Nanobody variants against a bacterial RNA-binding S4 domain-containing protein

The target was an RNA-binding S4 domain-containing protein from bacteria.

Target sequence: MPSTQPITEDYIKLDSFLKWQNLVDTGGAAKQMIQDGEIRVNGKIETRRGRKLVKGDKVTFKGKTLTVEI

Starting nanobody, numbered sequentially along the chain: ELQLVESGGGLVQAGGSLTVSCAASGDTAGIYVSGWSRQAPGKERELVAEIFRDGRTNYADTVKGRFTISRDNAKNTLYLQMNSLKPEDTAMYYCAALSRVSGDLSEIHWGQGTQVTVSG

A model of the two together, with the target as the first chain:
């Protein structure tokens, strides 16, 4: 059953989320960490810097897990 | 279209207080999270305070108890009240907003910064 709700929910791209949380200084640093497989989203390695994160998604970096609060 | 303009920075003696302001204009209705980051020379940028649409706030440990973020929705203005200032608070202070753009996309907007220098 398709839901129309995911289309209307806000998201933030993974690289922007890392910048907002001050986990990286630049978009280039975020890109490299993501492409090197250092980031997990909801427990799975994510290599796409443009991964869409929605409220409640969990991002893990070096053992630290943050919840997307947008 | 969203623009953020900081003001209120300056020179203040250690132990003093200062309020910096951030006026938002343009497409302000989509702002979901607002905050202040700072960067001192030779240091990494640090998110010091954030405030969500529902009024929840978070602070960096380095400023808890000394800094207060607030907002005046009628004026589209974000404030950071800084008390008990220390020389290590010297930095360029940047206003930031996470805004919903058309559809379900969110984008980060930054101001150009206002300098706070704490002497003593």
């Amino acid at each position: 059953m398709p839901s129309t709700q995911p289309i209307t929910e806000d998201y933030i791209k993974l690289d922007s989320f890392l910048k907002w949380q001050n986990l990286v200084d630049t978009g280039g640093a975020a890109k490299q960490m993501i492409q090197d497989g250092e980031i997990r989203v909801n427990g799975k390695i994510e290599t796409r810097r443009g991964r869409k994160l929605v409220k409640g998604d969990k991002v893990t970096f070096k053992g630290k897990t943050l919840t997307v609060e947008i | 279209e969203l623009q953020l303009v900081e003001s209120g920075g300056g020179l203040v003696q250690a132990g003093g207080s200062l309020t910096v302001s951030c006026a938002a204009s343009g497409d302000t209705a989509g702002i979901y999270v607002s905050g202040w980051s700072r960067q001192a020379p030779g240091k990494e940028r640090e998110l010091v305070a954030e405030i969500f649409r529902d009024g929840r706030t978070n602070y960096a440990d380095t400023v808890k108890g000394r800094f207060t973020i607030s907002r005046d929705n009628a004026k589209n203005t974000l404030y950071l009240q800084m008390n008990s200032l220390k020389p290590e608070d010297t930095a360029m202070y940047y206003c930031a907003a996470l805004s919903r753009v058309s559809g379900d996309l969110s984008e980060i907007h930054w101001g150009q910064g206002t300098q706070v220098t704490v002497s003593g």

All structures and outcomes here were computed rather than measured, with the effect of each change inferred from a predicted complex.

The first variant paired G35→I/A96→Y, in the binder's CDR1 and CDR3, and was predicted to bind worse than the starting design. Neither design could be placed reliably on the target, so contacts could not explain the loss, and neither change could be blamed alone.

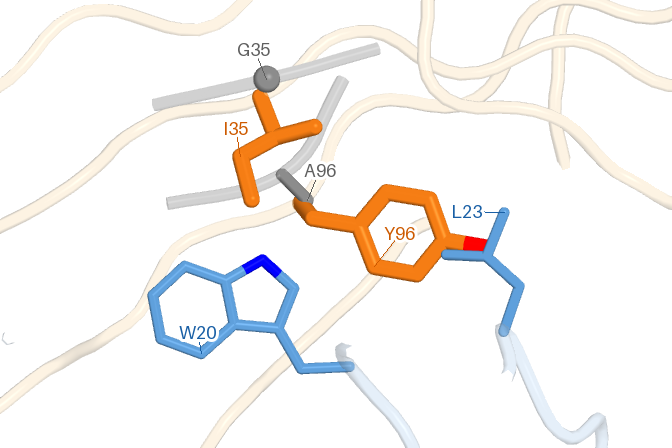
Binder changes G35→I/A96→Y with target W20 and L23, showing old side chains in gray, new ones in orange and target residues in blue. These views use one predicted model apiece and draw its polar contacts as dashes; a bond that most other predictions lack is treated as absent in the text.

D104→G, in CDR3, left predicted binding about where it started. The binder's aspartate had no dependable placement to compare with, and the glycine only grazed target Y11. Removing the acidic side chain was not enough by itself.

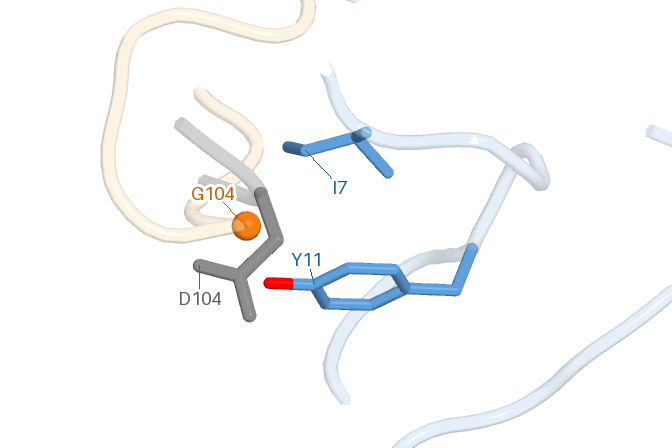
D104→G with target I7 and Y11, the old binder superimposed on the new pose.

With E50→I in CDR2, the nanobody was predicted to bind worse. A charged side chain became hydrophobic, but the binding mode stayed uncertain and offered no structural explanation.

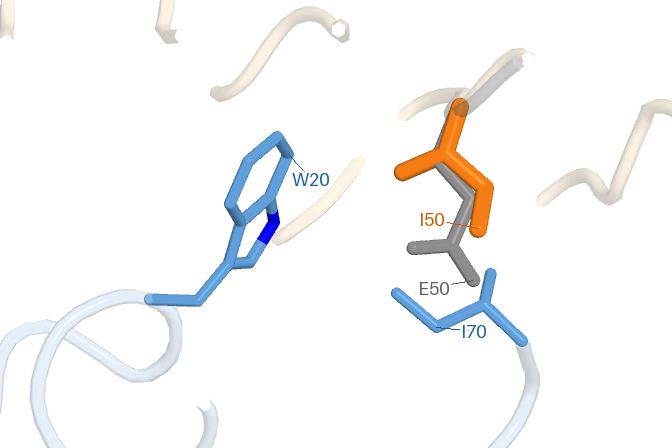
E50→I with target W20 and I70, the old binder superimposed on the new pose.

S106→H, in CDR3, made no real difference to predicted binding. Where the serine's position had been uncertain, the histidine hydrogen-bonded to target Y11 and rested against Y11 and K13. These contacts brought no advantage, and the starting sequence remained the best design so far.

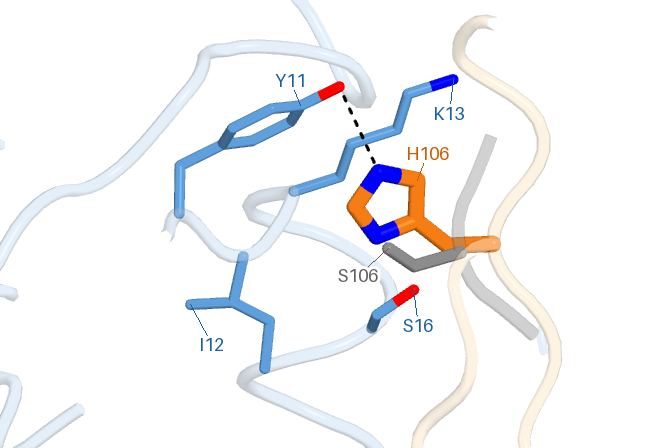
S106→H with target Y11, I12, K13 and S16, the old binder superimposed on the new pose.

The combination D104→G/S106→L was predicted to bind far better than the start. CDR3 now had a defined position, with binder G104 and L106 both making main-chain hydrogen bonds to the backbone of target Y11. The leucine also packed against target D10, Y11 and I70, all in loops. Glycine's flexibility may have let the backbones pair while leucine covered the adjoining nonpolar surface. D104→G had done little alone, so the leucine evidently mattered, but whether it needed the glycine was not isolated. Both changes were carried forward.

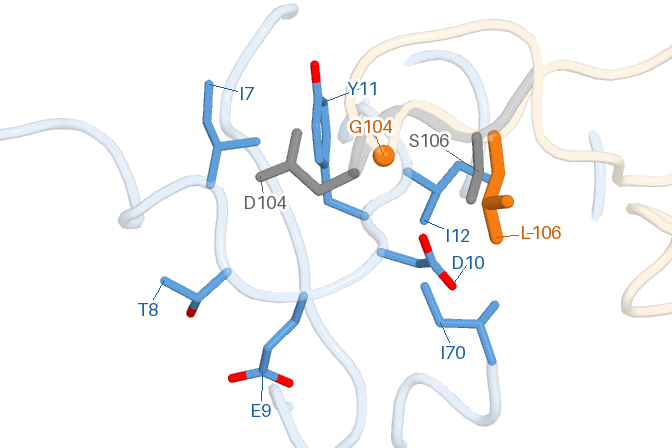
D104→G/S106→L with target residues I7 through I12 and I70.

Adding Y32→K in CDR1 improved predicted binding further. The tyrosine had hydrogen-bonded to target D10 and lain against D10 and I70. The lysine formed a salt bridge with D10, while neighbouring binder V33 picked up contact with target I70. A positive charge probably suited this acidic loop residue better than a neutral hydroxyl did. This variant became the best design so far.

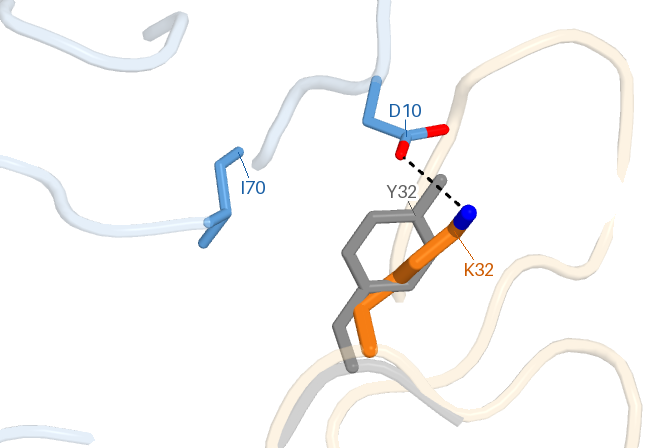
Y32→K with target D10 and I70.

The CDR3 variant I108→Y was predicted to bind worse. Isoleucine had fitted against S16, K19 and W20 on a target helix, whereas tyrosine kept only W20, and binder V33 lost target I70. The long, flat ring seemed a poorer match for this surface than a compact branched side chain.

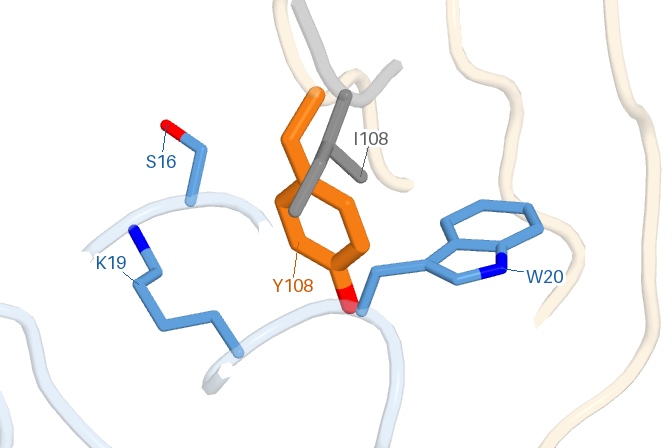
I108→Y with target S16, K19 and W20.

Predicted binding was essentially unchanged by T28→V in CDR1. Neither side chain touched the target consistently, and threonine was retained. Binder V33 lost target I70 here too, which suggested that this contact mattered little.

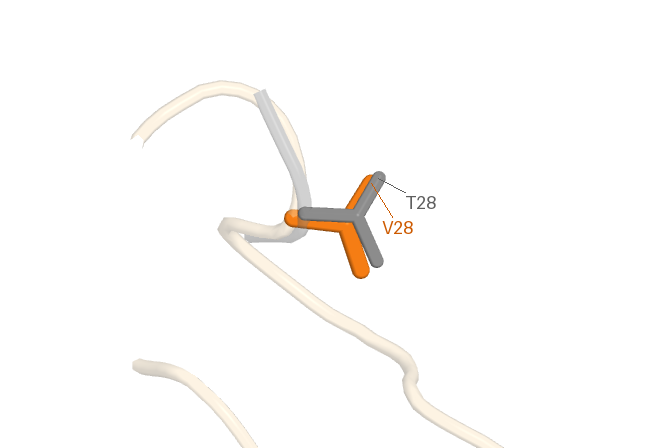
T28→V, with no target residue near enough to be drawn.

G103→L, in CDR3, was predicted to bind about as well as the best design so far. Glycine had brushed target T8, and leucine made only glancing contact with target I7 and Y11. The added hydrophobic bulk apparently found nowhere to settle, and it was not kept.

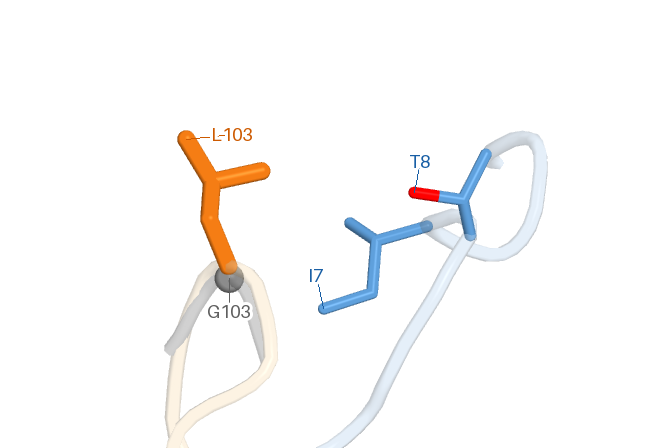
G103→L with target I7 and T8.

R100→L, in the same loop, had little effect on predicted binding. The arginine's salt bridge with target D10 gave way to a faint contact from leucine. Binder K32 also paired with D10, which may have made the arginine dispensable. With nothing gained, R100 stayed.

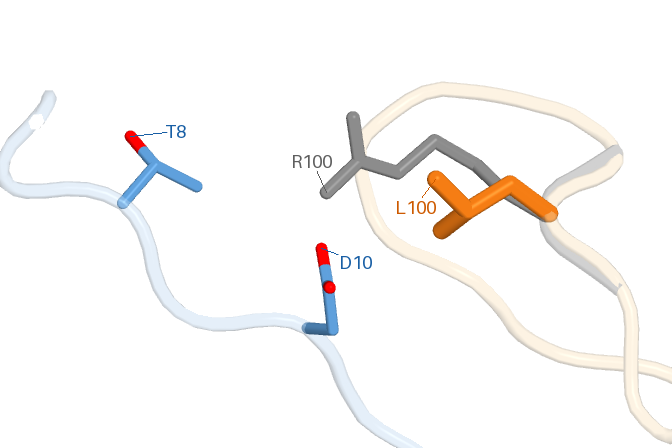
R100→L with target T8 and D10.

The nanobody carrying L98→W in CDR3 was predicted to bind far worse. Tryptophan lay against target I12 and W20 just as leucine had, but binder V33 lost its contact with W20. The large ring may have crowded a closely fitted hydrophobic patch, although the contacts alone did not explain the size of the drop.

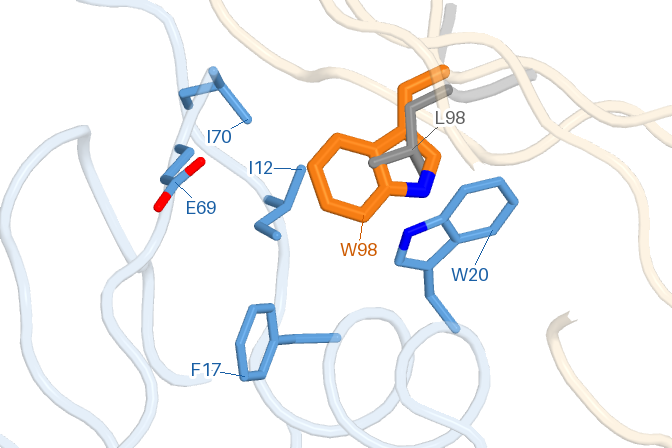
L98→W with target I12, F17, W20, E69 and I70.

G103→T neither helped nor hurt predicted binding. Threonine settled against target T8, which glycine had only skimmed, but the closer contact seemed to add little. Glycine remained in place.

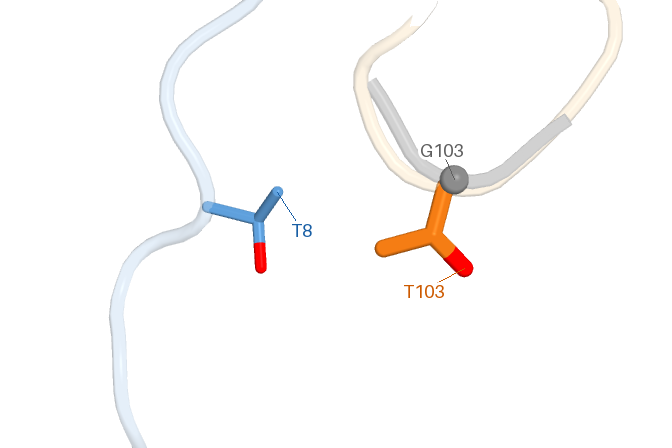
G103→T with target T8.

For L105→W in CDR3, the prediction was worse binding. Leucine had rested on target Y11 and K13. Tryptophan kept both and reached target I12 and K52, while binder L47 gained contact with target N22. The broader contact did not account for the loss, though accommodating the bulky ring might have strained the nearby backbone pairing.

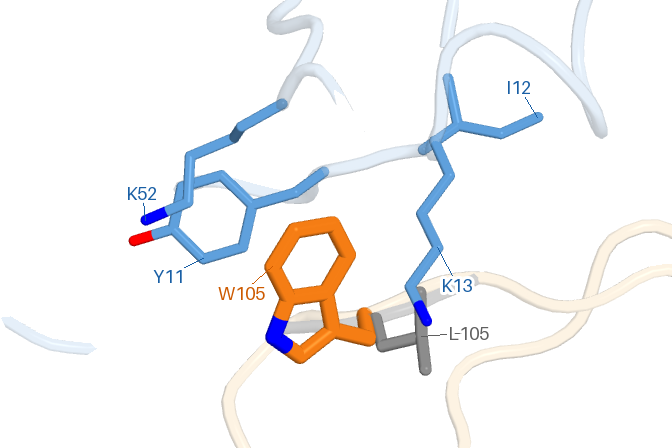
L105→W with target Y11, I12, K13 and K52.

L98→K/G104→V was predicted to bind far worse than the best design so far. Binder L98 had packed against target I12 and W20, and G104 had bonded to the backbone of target Y11, but the variant could no longer be placed with confidence. Lysine may have put a charge into a hydrophobic patch, and valine may have restricted a backbone shape that glycine allowed. Their effects could not be separated.

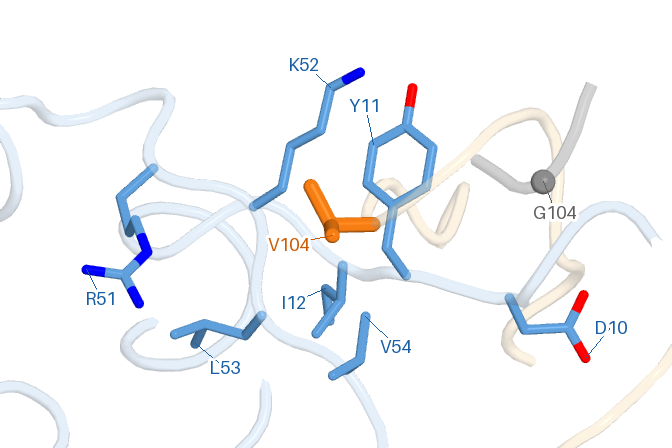
G104→V with target D10 through I12 and R51 through V54, the variant superimposed on the earlier design's pose.

With G103→S, predicted binding held level, and the change was not adopted. Serine lightly touched target Y11 in place of glycine's slight contact with T8. Since leucine, threonine and serine all fared like glycine, binder position 103 appeared tolerant but unproductive.

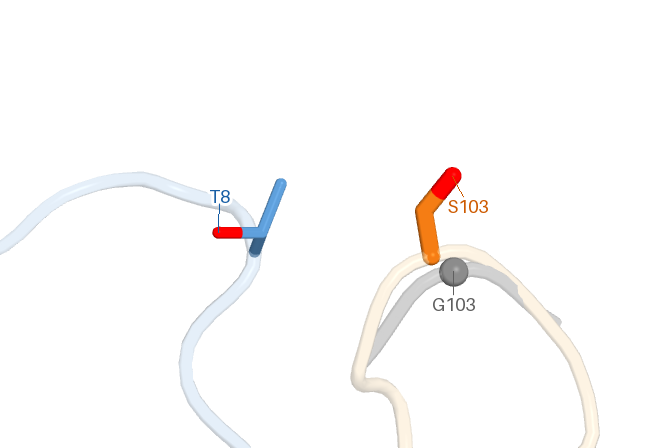
G103→S with target T8.

The CDR2 change F52→Y was neutral for predicted binding. Both rings leaned on target E69, and the added hydroxyl found no new partner there. Binder V33 again lost target I70 without evident cost. Phenylalanine was kept.

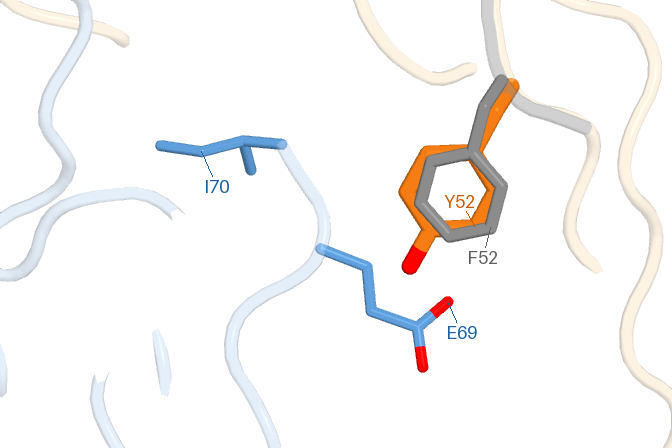
F52→Y with target E69 and I70.

G35→R, in CDR1, was predicted to bind better. Glycine had scarcely reached target W20, whereas arginine lay against it and hydrogen-bonded to its backbone. The long side chain probably filled a gap while delivering a hydrogen-bond donor to the helix. That apparently outweighed the loss of binder E50's hydrogen bond to W20 and of binder V33's contact with target I70. The change joined the best design so far.

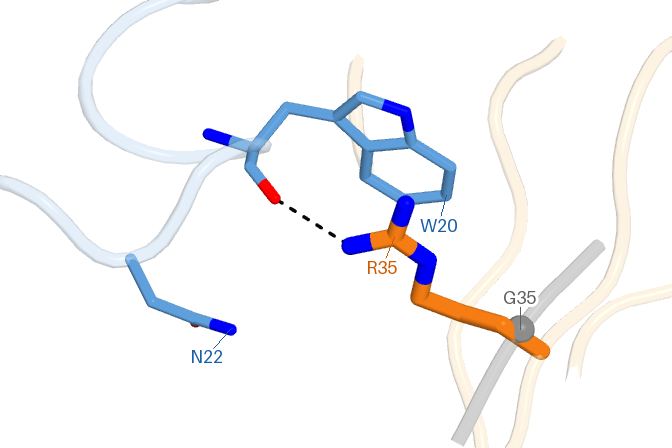
G35→R with target W20 and N22.

Replacing that arginine through R35→V gave a variant predicted to bind worse. Valine made only marginal contact with target W20 and could not supply the hydrogen bond to its backbone. Binder E50 regained its hydrogen bond to W20, and binder S37 formed one with target N22. Close approaches between like charges also eased, for binder E50 with target E69 and binder R56 with target K55. That these gains did not compensate suggested that arginine's direct hold on W20 was worth more, and R35 was retained.

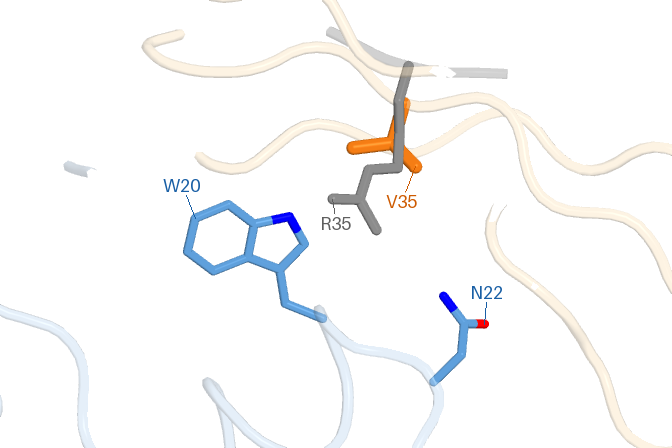
R35→V with target W20 and N22.

The best design overall carried Y32→K/G35→R/D104→G/S106→L. It had a confidently modelled interface and was predicted to bind far better than the start.

Final sequence: ELQLVESGGGLVQAGGSLTVSCAASGDTAGIKVSRWSRQAPGKERELVAEIFRDGRTNYADTVKGRFTISRDNAKNTLYLQMNSLKPEDTAMYYCAALSRVSGGLLEIHWGQGTQVTVSG

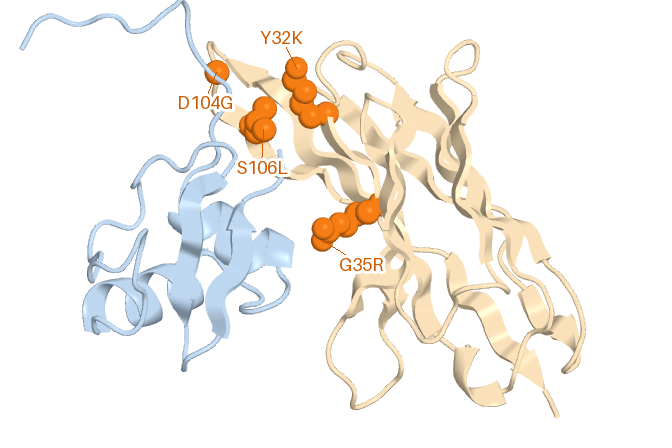
The whole final complex, with the target in pale blue, the binder in pale orange and side chains that differ from the start as orange spheres.

Taken together, the predictions favored a CDR3 that paired its backbone with target Y11, using glycine at binder position 104 together with leucine at 106. Around that pairing they favored medium-sized aliphatic side chains: binder L98 against target I12, W20 and I70, binder L105 against target Y11 and K13, and binder I108 against the target helix at S16, K19 and W20. In CDR1 they favored long, basic side chains, with K32 forming a salt bridge to target D10 and R35 reaching the backbone of target W20. Binder V33 also lay against W20, and framework R45 hydrogen-bonded to target N22, though neither was varied.

The predictions disfavored tryptophan at binder positions 98 and 105, tyrosine at 108, valine in place of R35, and the pair L98→K/G104→V. E50→I and G35→I/A96→Y also fared worse, but were tried only in the starting design. The changes made at binder positions 28, 52, 100 and 103 mattered little. Across this site, close fit and well-placed polar groups were favored over added aromatic bulk.